Mutating a minibinder against nitrogen regulatory protein P-II

The target is nitrogen regulatory protein P-II from Sphingomonadales.

Target sequence: MVDTVIRKRIEIVIDTPLIPIIINMIKAVDISGWSVIHVDSGGGRDGEWQHDDVTGAAAKSILLAIASDEKAQALVDRIEPILETHRLLLTVGNVQVIRGDKF

Starting binder sequence: GIEEIREALDKLAKLMGGIPVVVYMRKLLRKAERTPSPKIQEKLFDRIESYIEFLEEIGDITDPEIKQLLEYVKEKAREMKRKLRQ

The two are predicted to dock like this:
């Protein structure tokens, strides 16, 4: 059995041009690592979406980070005031993180 | 108008080091200038306004010149939207 710890998995779906601003925020709450995934297309309550050069709809990206409870809460507190915009989805879940070598 | 917004976005790009959201707003403005559709123009100005609001709320902007330019662009985008609805 490998060692595991419980951490928060943070996912932020956002317009790609805004990703650097989110990365600065990730750094400001002292989260040490993140990954960015480009989203090819998606869909939801308002229909399907993808990058649209005619209407100016930006491509989306997902920022992924693993953080302690404290750092995840600090990030949520900074983002919560702007969640009413339709350009950002924030989800936070508990995950087991496998850290050790095979025993 | 469009030229006033362009000048302000150009200043923002210079002051902010060409960050991607400002570069993208300049692209949106060029599209708004070239489209024959008032409905699409309104959407493009609405997107510019929304990106400005994002910057104001979580961009950690402390430079008063940048803050003034953000507010200026936001107000001018709103004016353009109002004109398109008439």
């Amino acid at each position: 059995m490998v060692d595991t710890v419980i951490r928060k998995r943070i996912e932020i779906v956002i317009d790609t041009p805004l990703i650097p601003i989110i990365i600065n925020m990730i750094k400001a709450v002292d989260i040490s690592g993140w990954s960015v995934i480009h989203v090819d297309s998606g869909g939801g309550r308002d229909g399907e979406w993808q990058h649209d050069d005619v209407t100016g709809a930006a491509a989306k990206s997902i920022l992924l980070a693993i953080a302690s409870d404290e750092k995840a809460q600090a990030l949520v507190d900074r983002i919560e005031p702007i969640l009413e915009t339709h350009r950002l989805l924030l989800t936070v879940g508990n995950v087991q993180v496998i850290r050790g070598d095979k025993f | 108008g469009i030229e006033e917004i362009r000048e302000a976005l150009d200043k923002l790009a210079k002051l902010m080091g060409g960050i991607p959201v400002v570069v993208y707003m300049r692209k949106l403005l060029r599209k708004a200038e070239r489209t024959p559709s008032p409905k699409i123009q309104e959407k493009l100005f609405d997107r510019i306004e929304s990106y400005i609001e994002f910057l104001e709320e979580i961009g950690d902007i402390t430079d008063p010149e940048i803050k003034q330019l953000l507010e200026y662009v936001k107000e001018k985008a709103r004016e353009m939207k109002r004109k398109l609805r008439q």

All structures and binding changes here are computed predictions, and none has been checked by experiment.

The first variant applies Y24N+Y51N to the starting binder, which is the incumbent, or best design so far. Binder Y24 rests against target P17 and A58 and hydrogen-bonds to the G56 backbone, while binder Y51 hydrogen-bonds to target D15 and contacts L18. For this variant, predicted affinity falls sharply. No reliable bound arrangement emerges. Asparagine is probably too short to replace an aromatic ring at one or both sites.

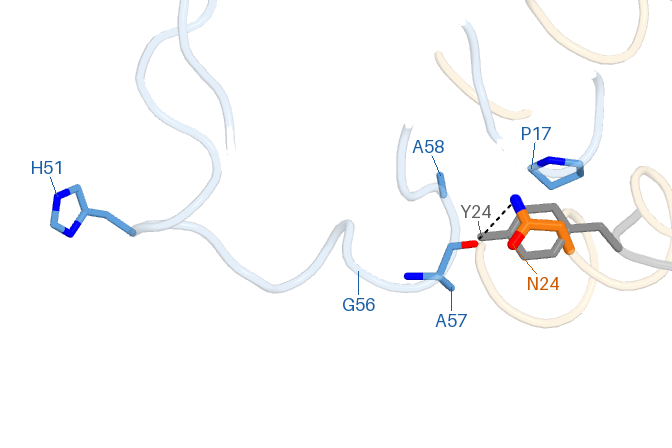
Y24N near target P17, G56 and A58, with the old side chain gray, the new one orange and target residues blue. Throughout, dashed lines are the polar contacts of just the one model drawn; only those that persist from model to model count as bonds in the text.

Next comes L44G+F54M. Binder L44 grazes the target loop at V54 to G56, and binder F54 sits among target I14, L18, I21 and I82. Upon mutation, the complex is predicted to form less readily. The binder shifts, and M54 meets target L18, I82 and R87. Methionine may fill this hydrophobic patch less fully, and glycine may loosen the binder's third helix.

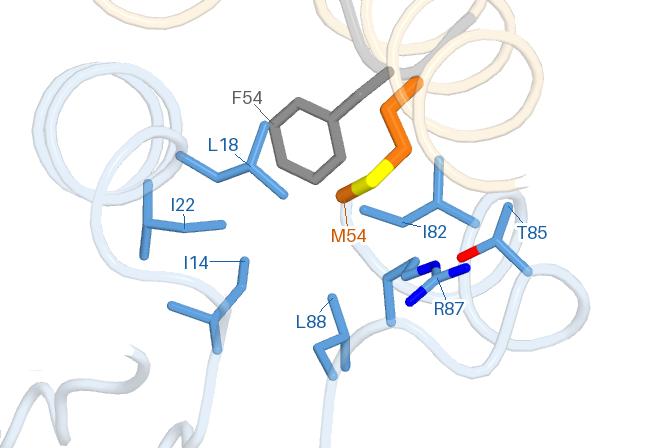
F54M beside target I14, L18, I82 and R87.

In I40W+G59Y, binder I40 starts against target V54, and G59, in a binder loop, skims target I21. With these mutations, modelled binding appears greatly diminished. W40 contacts target T55 instead, Y59 gains nothing, and binder Y24 loses its hold on target G56 and A58. The added bulk may disturb the fit along the target loop.

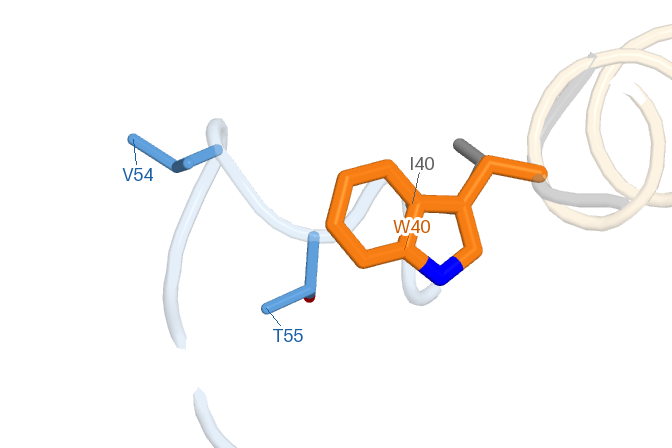
I40W near target V54 and T55, with the old binder laid onto the new pose.

The binder is next changed by V21M+I58F. Its V21 touches target P17 and L18, and its I58 touches target I21, M25 and I82. What follows is a large predicted impairment. M21 keeps the same partners, but F58 trades target I21 for P81, and binder F54 and L55 lose hydrophobic contacts. The larger side chains plausibly prop their neighbours away from the target.

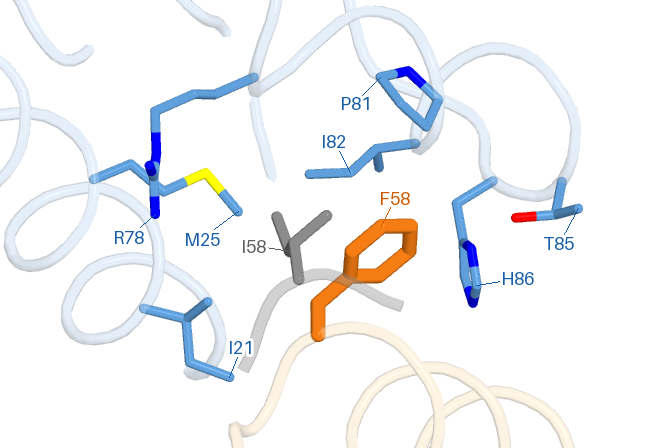
I58F among target I21, M25, P81 and I82.

F54N+L55W alters binder F54, in the hydrophobic patch, and L55, which leans on target I21. Incorporating the pair is expected to reduce affinity greatly. N54 retains only target L18, while W55 still reaches just I21. A small polar amide likely suits this oily surface poorly, and extra bulk next door does not compensate.

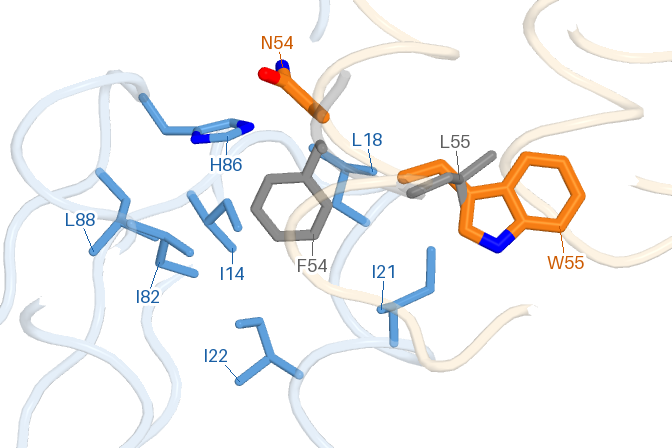
F54N+L55W facing target I14, L18, I21 and I82.

L28W+E57Q replaces binder L28, which lies on target G56, and E57, which lies on target I82. For this variant, predicted affinity falls relative to the incumbent. Q57 keeps its contact, but W28 moves to target A57, and binder Y24 loses its hydrogen bond to target G56. Tryptophan may be too large to sit neatly against the loop backbone.

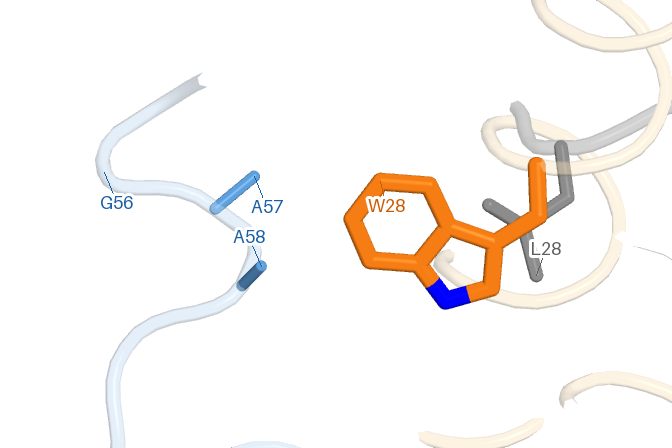
L28W beside target G56, A57 and A58.

Y24F+R47F removes the hydroxyl from binder Y24, a hydrogen-bond partner of target G56. It also replaces binder R47, which bonds to the target T55 backbone and lies along G56 and A57, near the like-charged R87. Upon mutation, the modelled complex forms less readily. F24 still touches target P17 and A58, and F47 meets A57 and R87, but neither ring can make those hydrogen bonds. That loss may outweigh any relief from charge repulsion.

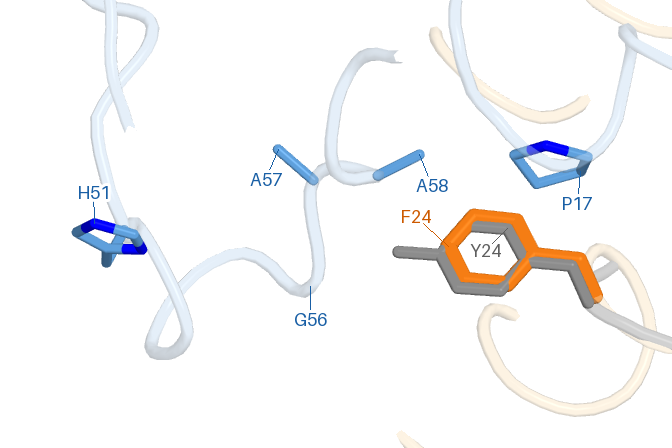
Y24F near target P17, G56 and A58.

Y51W+D60Q changes the binder tyrosine that bonds to target D15 and the aspartate that forms a salt bridge with target R78. In their new forms, predicted binding appears severely diminished. The binder cannot be placed with confidence, so contacts offer no explanation. One possibility is that tryptophan cannot match tyrosine's fit and hydrogen bond.

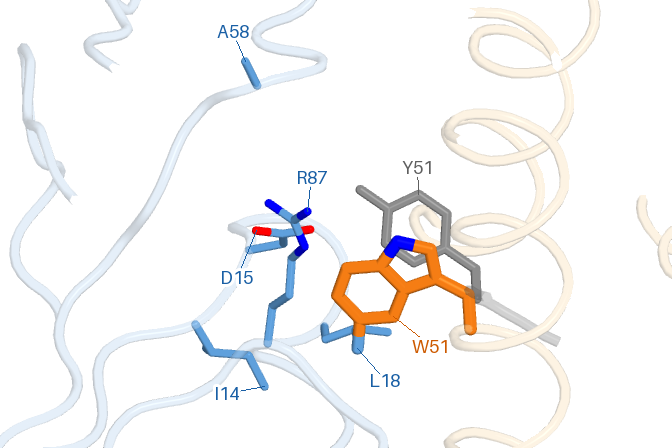
Y51W beside target D15, L18 and A58.

The binder is then changed by V21L+F54P, at positions that both touch target L18. The computed result is a severe impairment, with no dependable bound structure. Proline removes the ring from the hydrophobic patch and probably distorts the binder's third helix, though the leucine may contribute too.

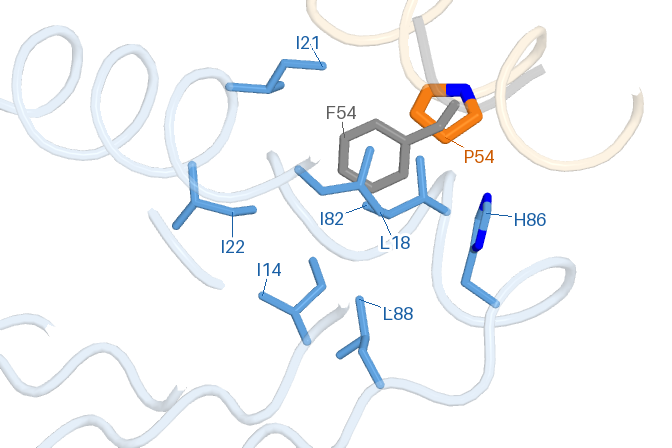
F54P facing target I14, L18, I21 and I82.

I19L+P20A involves binder I19, a loop residue with no lasting target contact, and binder P20, which rests on the target's own P20. Incorporating these mutations is predicted to boost affinity, and this variant becomes the incumbent. L19 brushes target P20, A20 settles on target P17, and binder V21 gains a backbone-to-backbone hydrogen bond with that same P17. Replacing the rigid proline may let the start of the binder's second helix seat more closely, although neither mutation is tested alone.

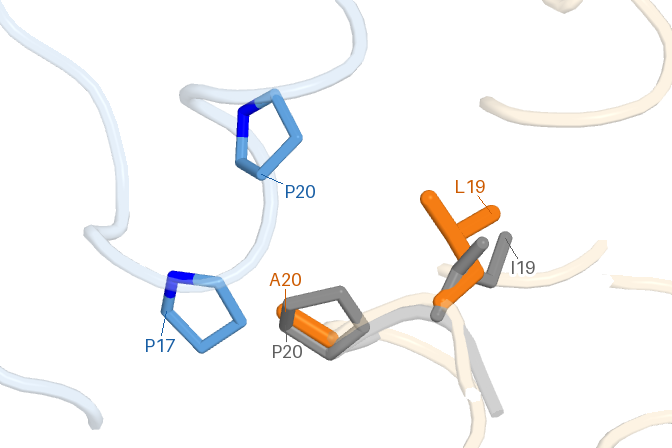
I19L+P20A next to target P17 and P20.

Built on this new incumbent, L44E+Y51V changes binder L44, which skims target T55 and G56, and Y51, the partner of target D15 and L18. For this variant, predicted affinity falls steeply, and no credible complex is found. Valine has neither tyrosine's reach nor its hydroxyl, a likely cause given the earlier results at position 51.

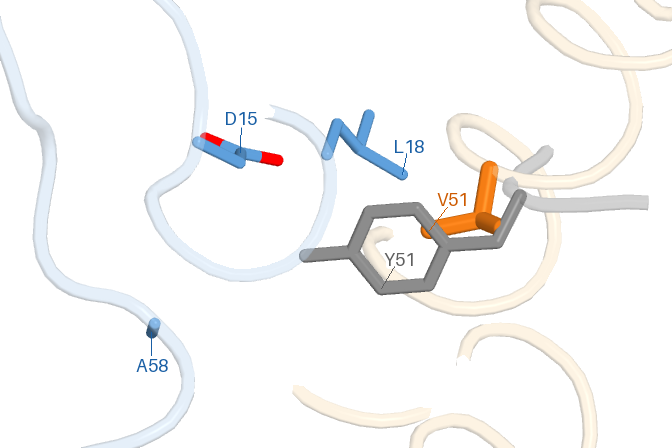
Y51V near target D15, L18 and A58.

Y51I+L55P replaces the same tyrosine along with binder L55, which contacts target I21. Upon mutation, the complex is expected to form far less readily. Again the binder's placement is uncertain. Isoleucine cannot hydrogen-bond to target D15 through its side chain, and proline tends to break helices, so either could be responsible.

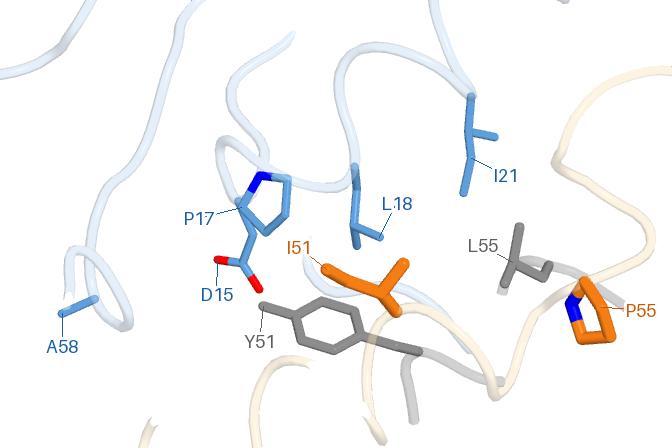
Y51I+L55P beside target D15, L18 and I21.

In L29V+I58M, binder L29 has no persistent target contact, while I58 touches target I21, M25 and I82. In the presence of these mutations, modelled binding appears enhanced, and both are carried forward in the new incumbent. V29 stays out of the interface. M58 gives up target I21 but keeps M25 and I82 and adds R78 and I79. Its flexible, unbranched chain may fit better between the target helices, though an indirect effect of V29 cannot be excluded.

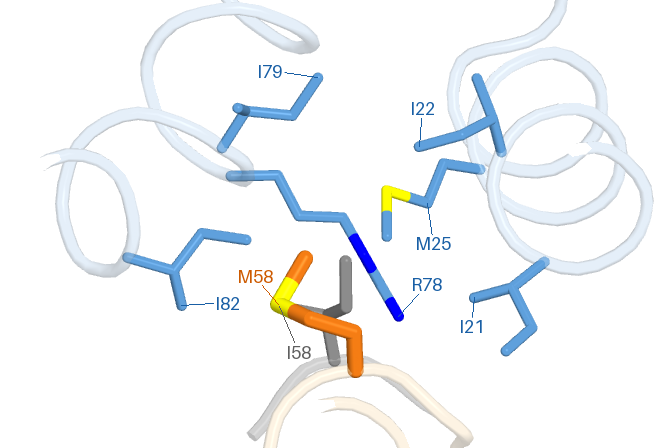
I58M among target M25, R78, I79 and I82.

The binder is now changed by R47S+M58Q, which replaces that methionine and the arginine lying along target T55 to A57. A large predicted impairment follows. S47 loses steady contact, Q58 only grazes target I21, M25 and I82, and binder E57 loses a hydrogen bond to target H86. Serine seems too short for the loop, and glutamine too polar for the hydrophobic surface.

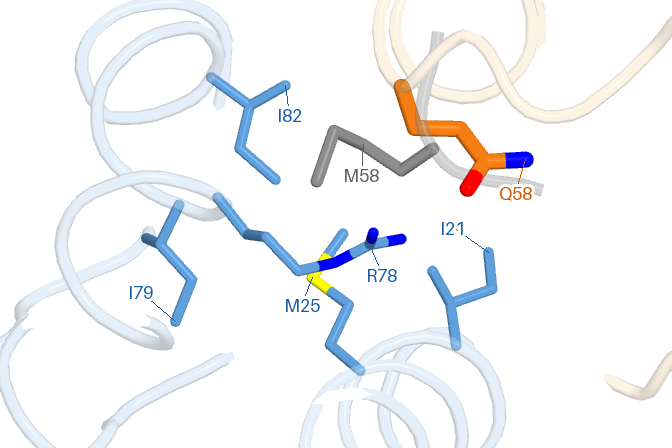
M58Q near target I21, M25 and I82.

V21Y+M58W enlarges binder V21, which touches target P17 and L18, and M58, nestled by target M25 and I79. Incorporating both is predicted to reduce affinity sharply. Y21 contacts target P17 and I21 without the backbone hydrogen bond, and W58 exchanges target R78 and I79 for P81. As with V21M+I58F, one or both sites appear to have little room for bulk.

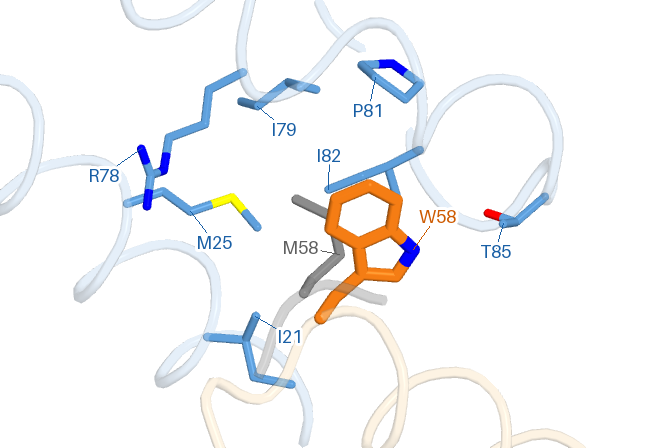
M58W among target M25, I79, P81 and I82.

L19A+E53R alters two peripheral binder residues, L19 lightly touching target P20 and E53 lightly touching target H86. For this variant, predicted affinity stays about level, and the incumbent remains. R53 lies against target H86, A19 loses contact, and binder V21 loses its backbone hydrogen bond. The gain and losses may cancel, or each may matter little.

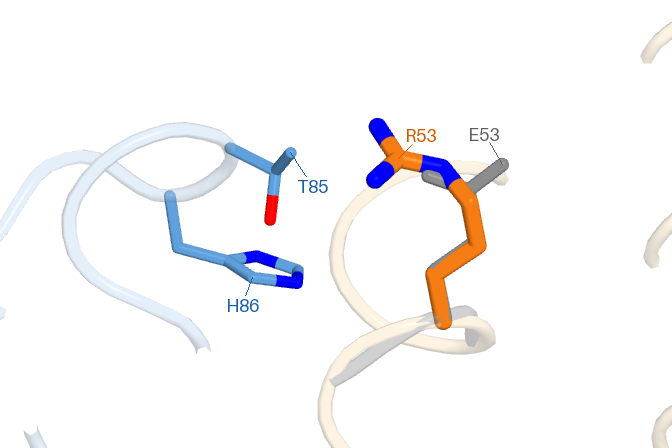
E53R beside target T85 and H86.

K31M+D60G replaces binder K31, which forms a salt bridge with target D53 and bonds to its backbone, and binder D60, which pairs with target R78. Upon mutation, the modelled complex forms about as readily, so the incumbent stands. M31 lies along target D53, V54 and G56, while G60 makes no stable contact. These salt bridges may add little, or new nonpolar contact may offset their loss. The tolerance at position 60 also points toward Y51W as the main problem in Y51W+D60Q.

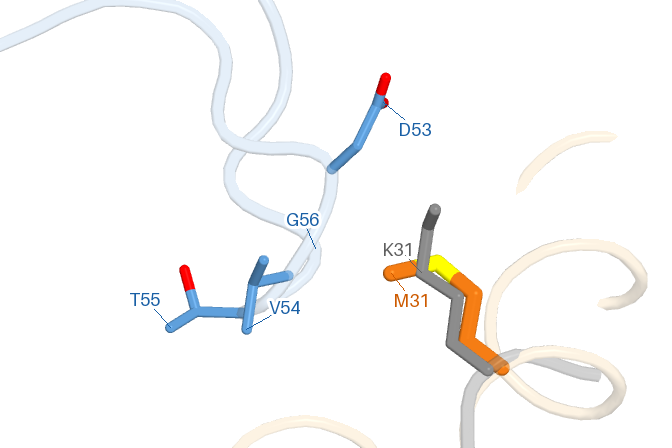
K31M along target D53, V54 and G56.

L28I+K31D changes the same lysine and binder L28, which rests on target G56. With these mutations present, predicted binding appears diminished. I28 loses steady contact, D31 scarcely reaches target D53, and binder V21 and Y24 lose their hydrogen bonds to the target. Aspartate probably repels D53, and isoleucine's earlier branching may keep it from covering G56.

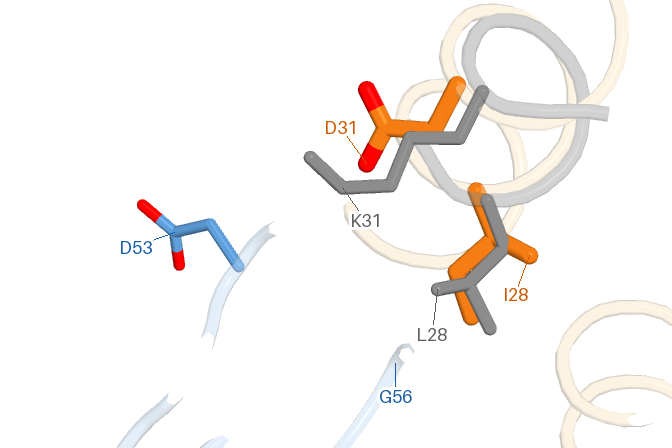
L28I+K31D near target D53 and G56.

The binder is changed by Y24Q+K31L, replacing the tyrosine that contacts target P17, G56 and A58 and the lysine paired with target D53. No net effect on binding is predicted, and the incumbent is kept. Q24 still touches target P17 and L31 touches D53, without the earlier polar bonds. Y24 thus seems replaceable, at least alongside L31. This suggests that the mutations at positions 51 and 47 weigh more heavily in Y24N+Y51N and Y24F+R47F.

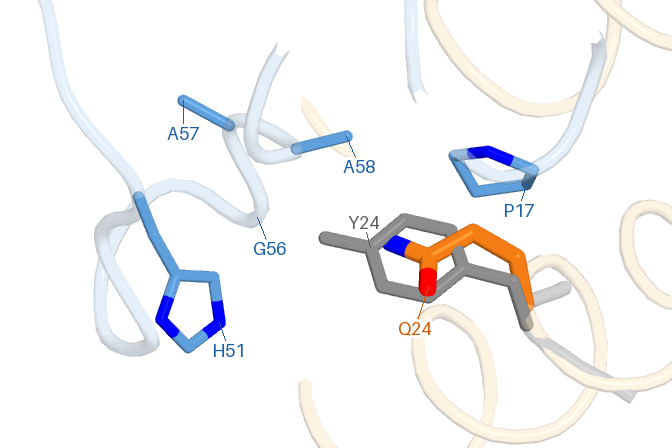
Y24Q near target P17, G56 and A58.

The best design overall carries I19L+P20A+L29V+I58M. It is predicted to bind better than the starting binder, and its interface is modelled with confidence.

Final binder sequence: GIEEIREALDKLAKLMGGLAVVVYMRKLVRKAERTPSPKIQEKLFDRIESYIEFLEEMGDITDPEIKQLLEYVKEKAREMKRKLRQ

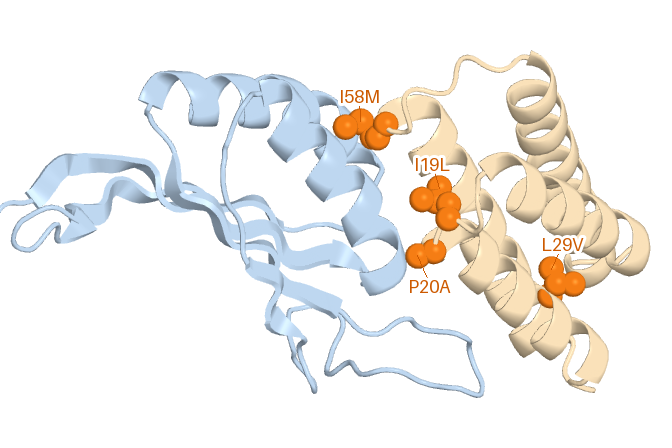
The whole final complex, with the target pale blue, the binder pale orange and side chains that differ from the start as orange spheres.

Because the mutations come in pairs, lessons about single positions are inferences. The predictions favor a binder anchored by its third helix. Position 51 wants tyrosine, which both hydrogen-bonds to target D15 and covers L18. Position 54 wants phenylalanine against target I14, L18, I21 and I82, with binder L55 alongside. Position 58 does best with a flexible hydrophobic chain, methionine, reaching target M25, I79 and I82.

Around that core, the predictions favor small residues, A20 and V21, next to target P17, and they favor keeping binder L28 and R47 against the target loop near G56. Binder positions 24, 31, 53 and 60 are more forgiving, and the salt bridges appear dispensable. The changes to avoid are proline or glycine within the third helix, polar residues at 54 or 58, bulky aromatics at 21, 28, 40 or 58, and a negative charge facing target D53.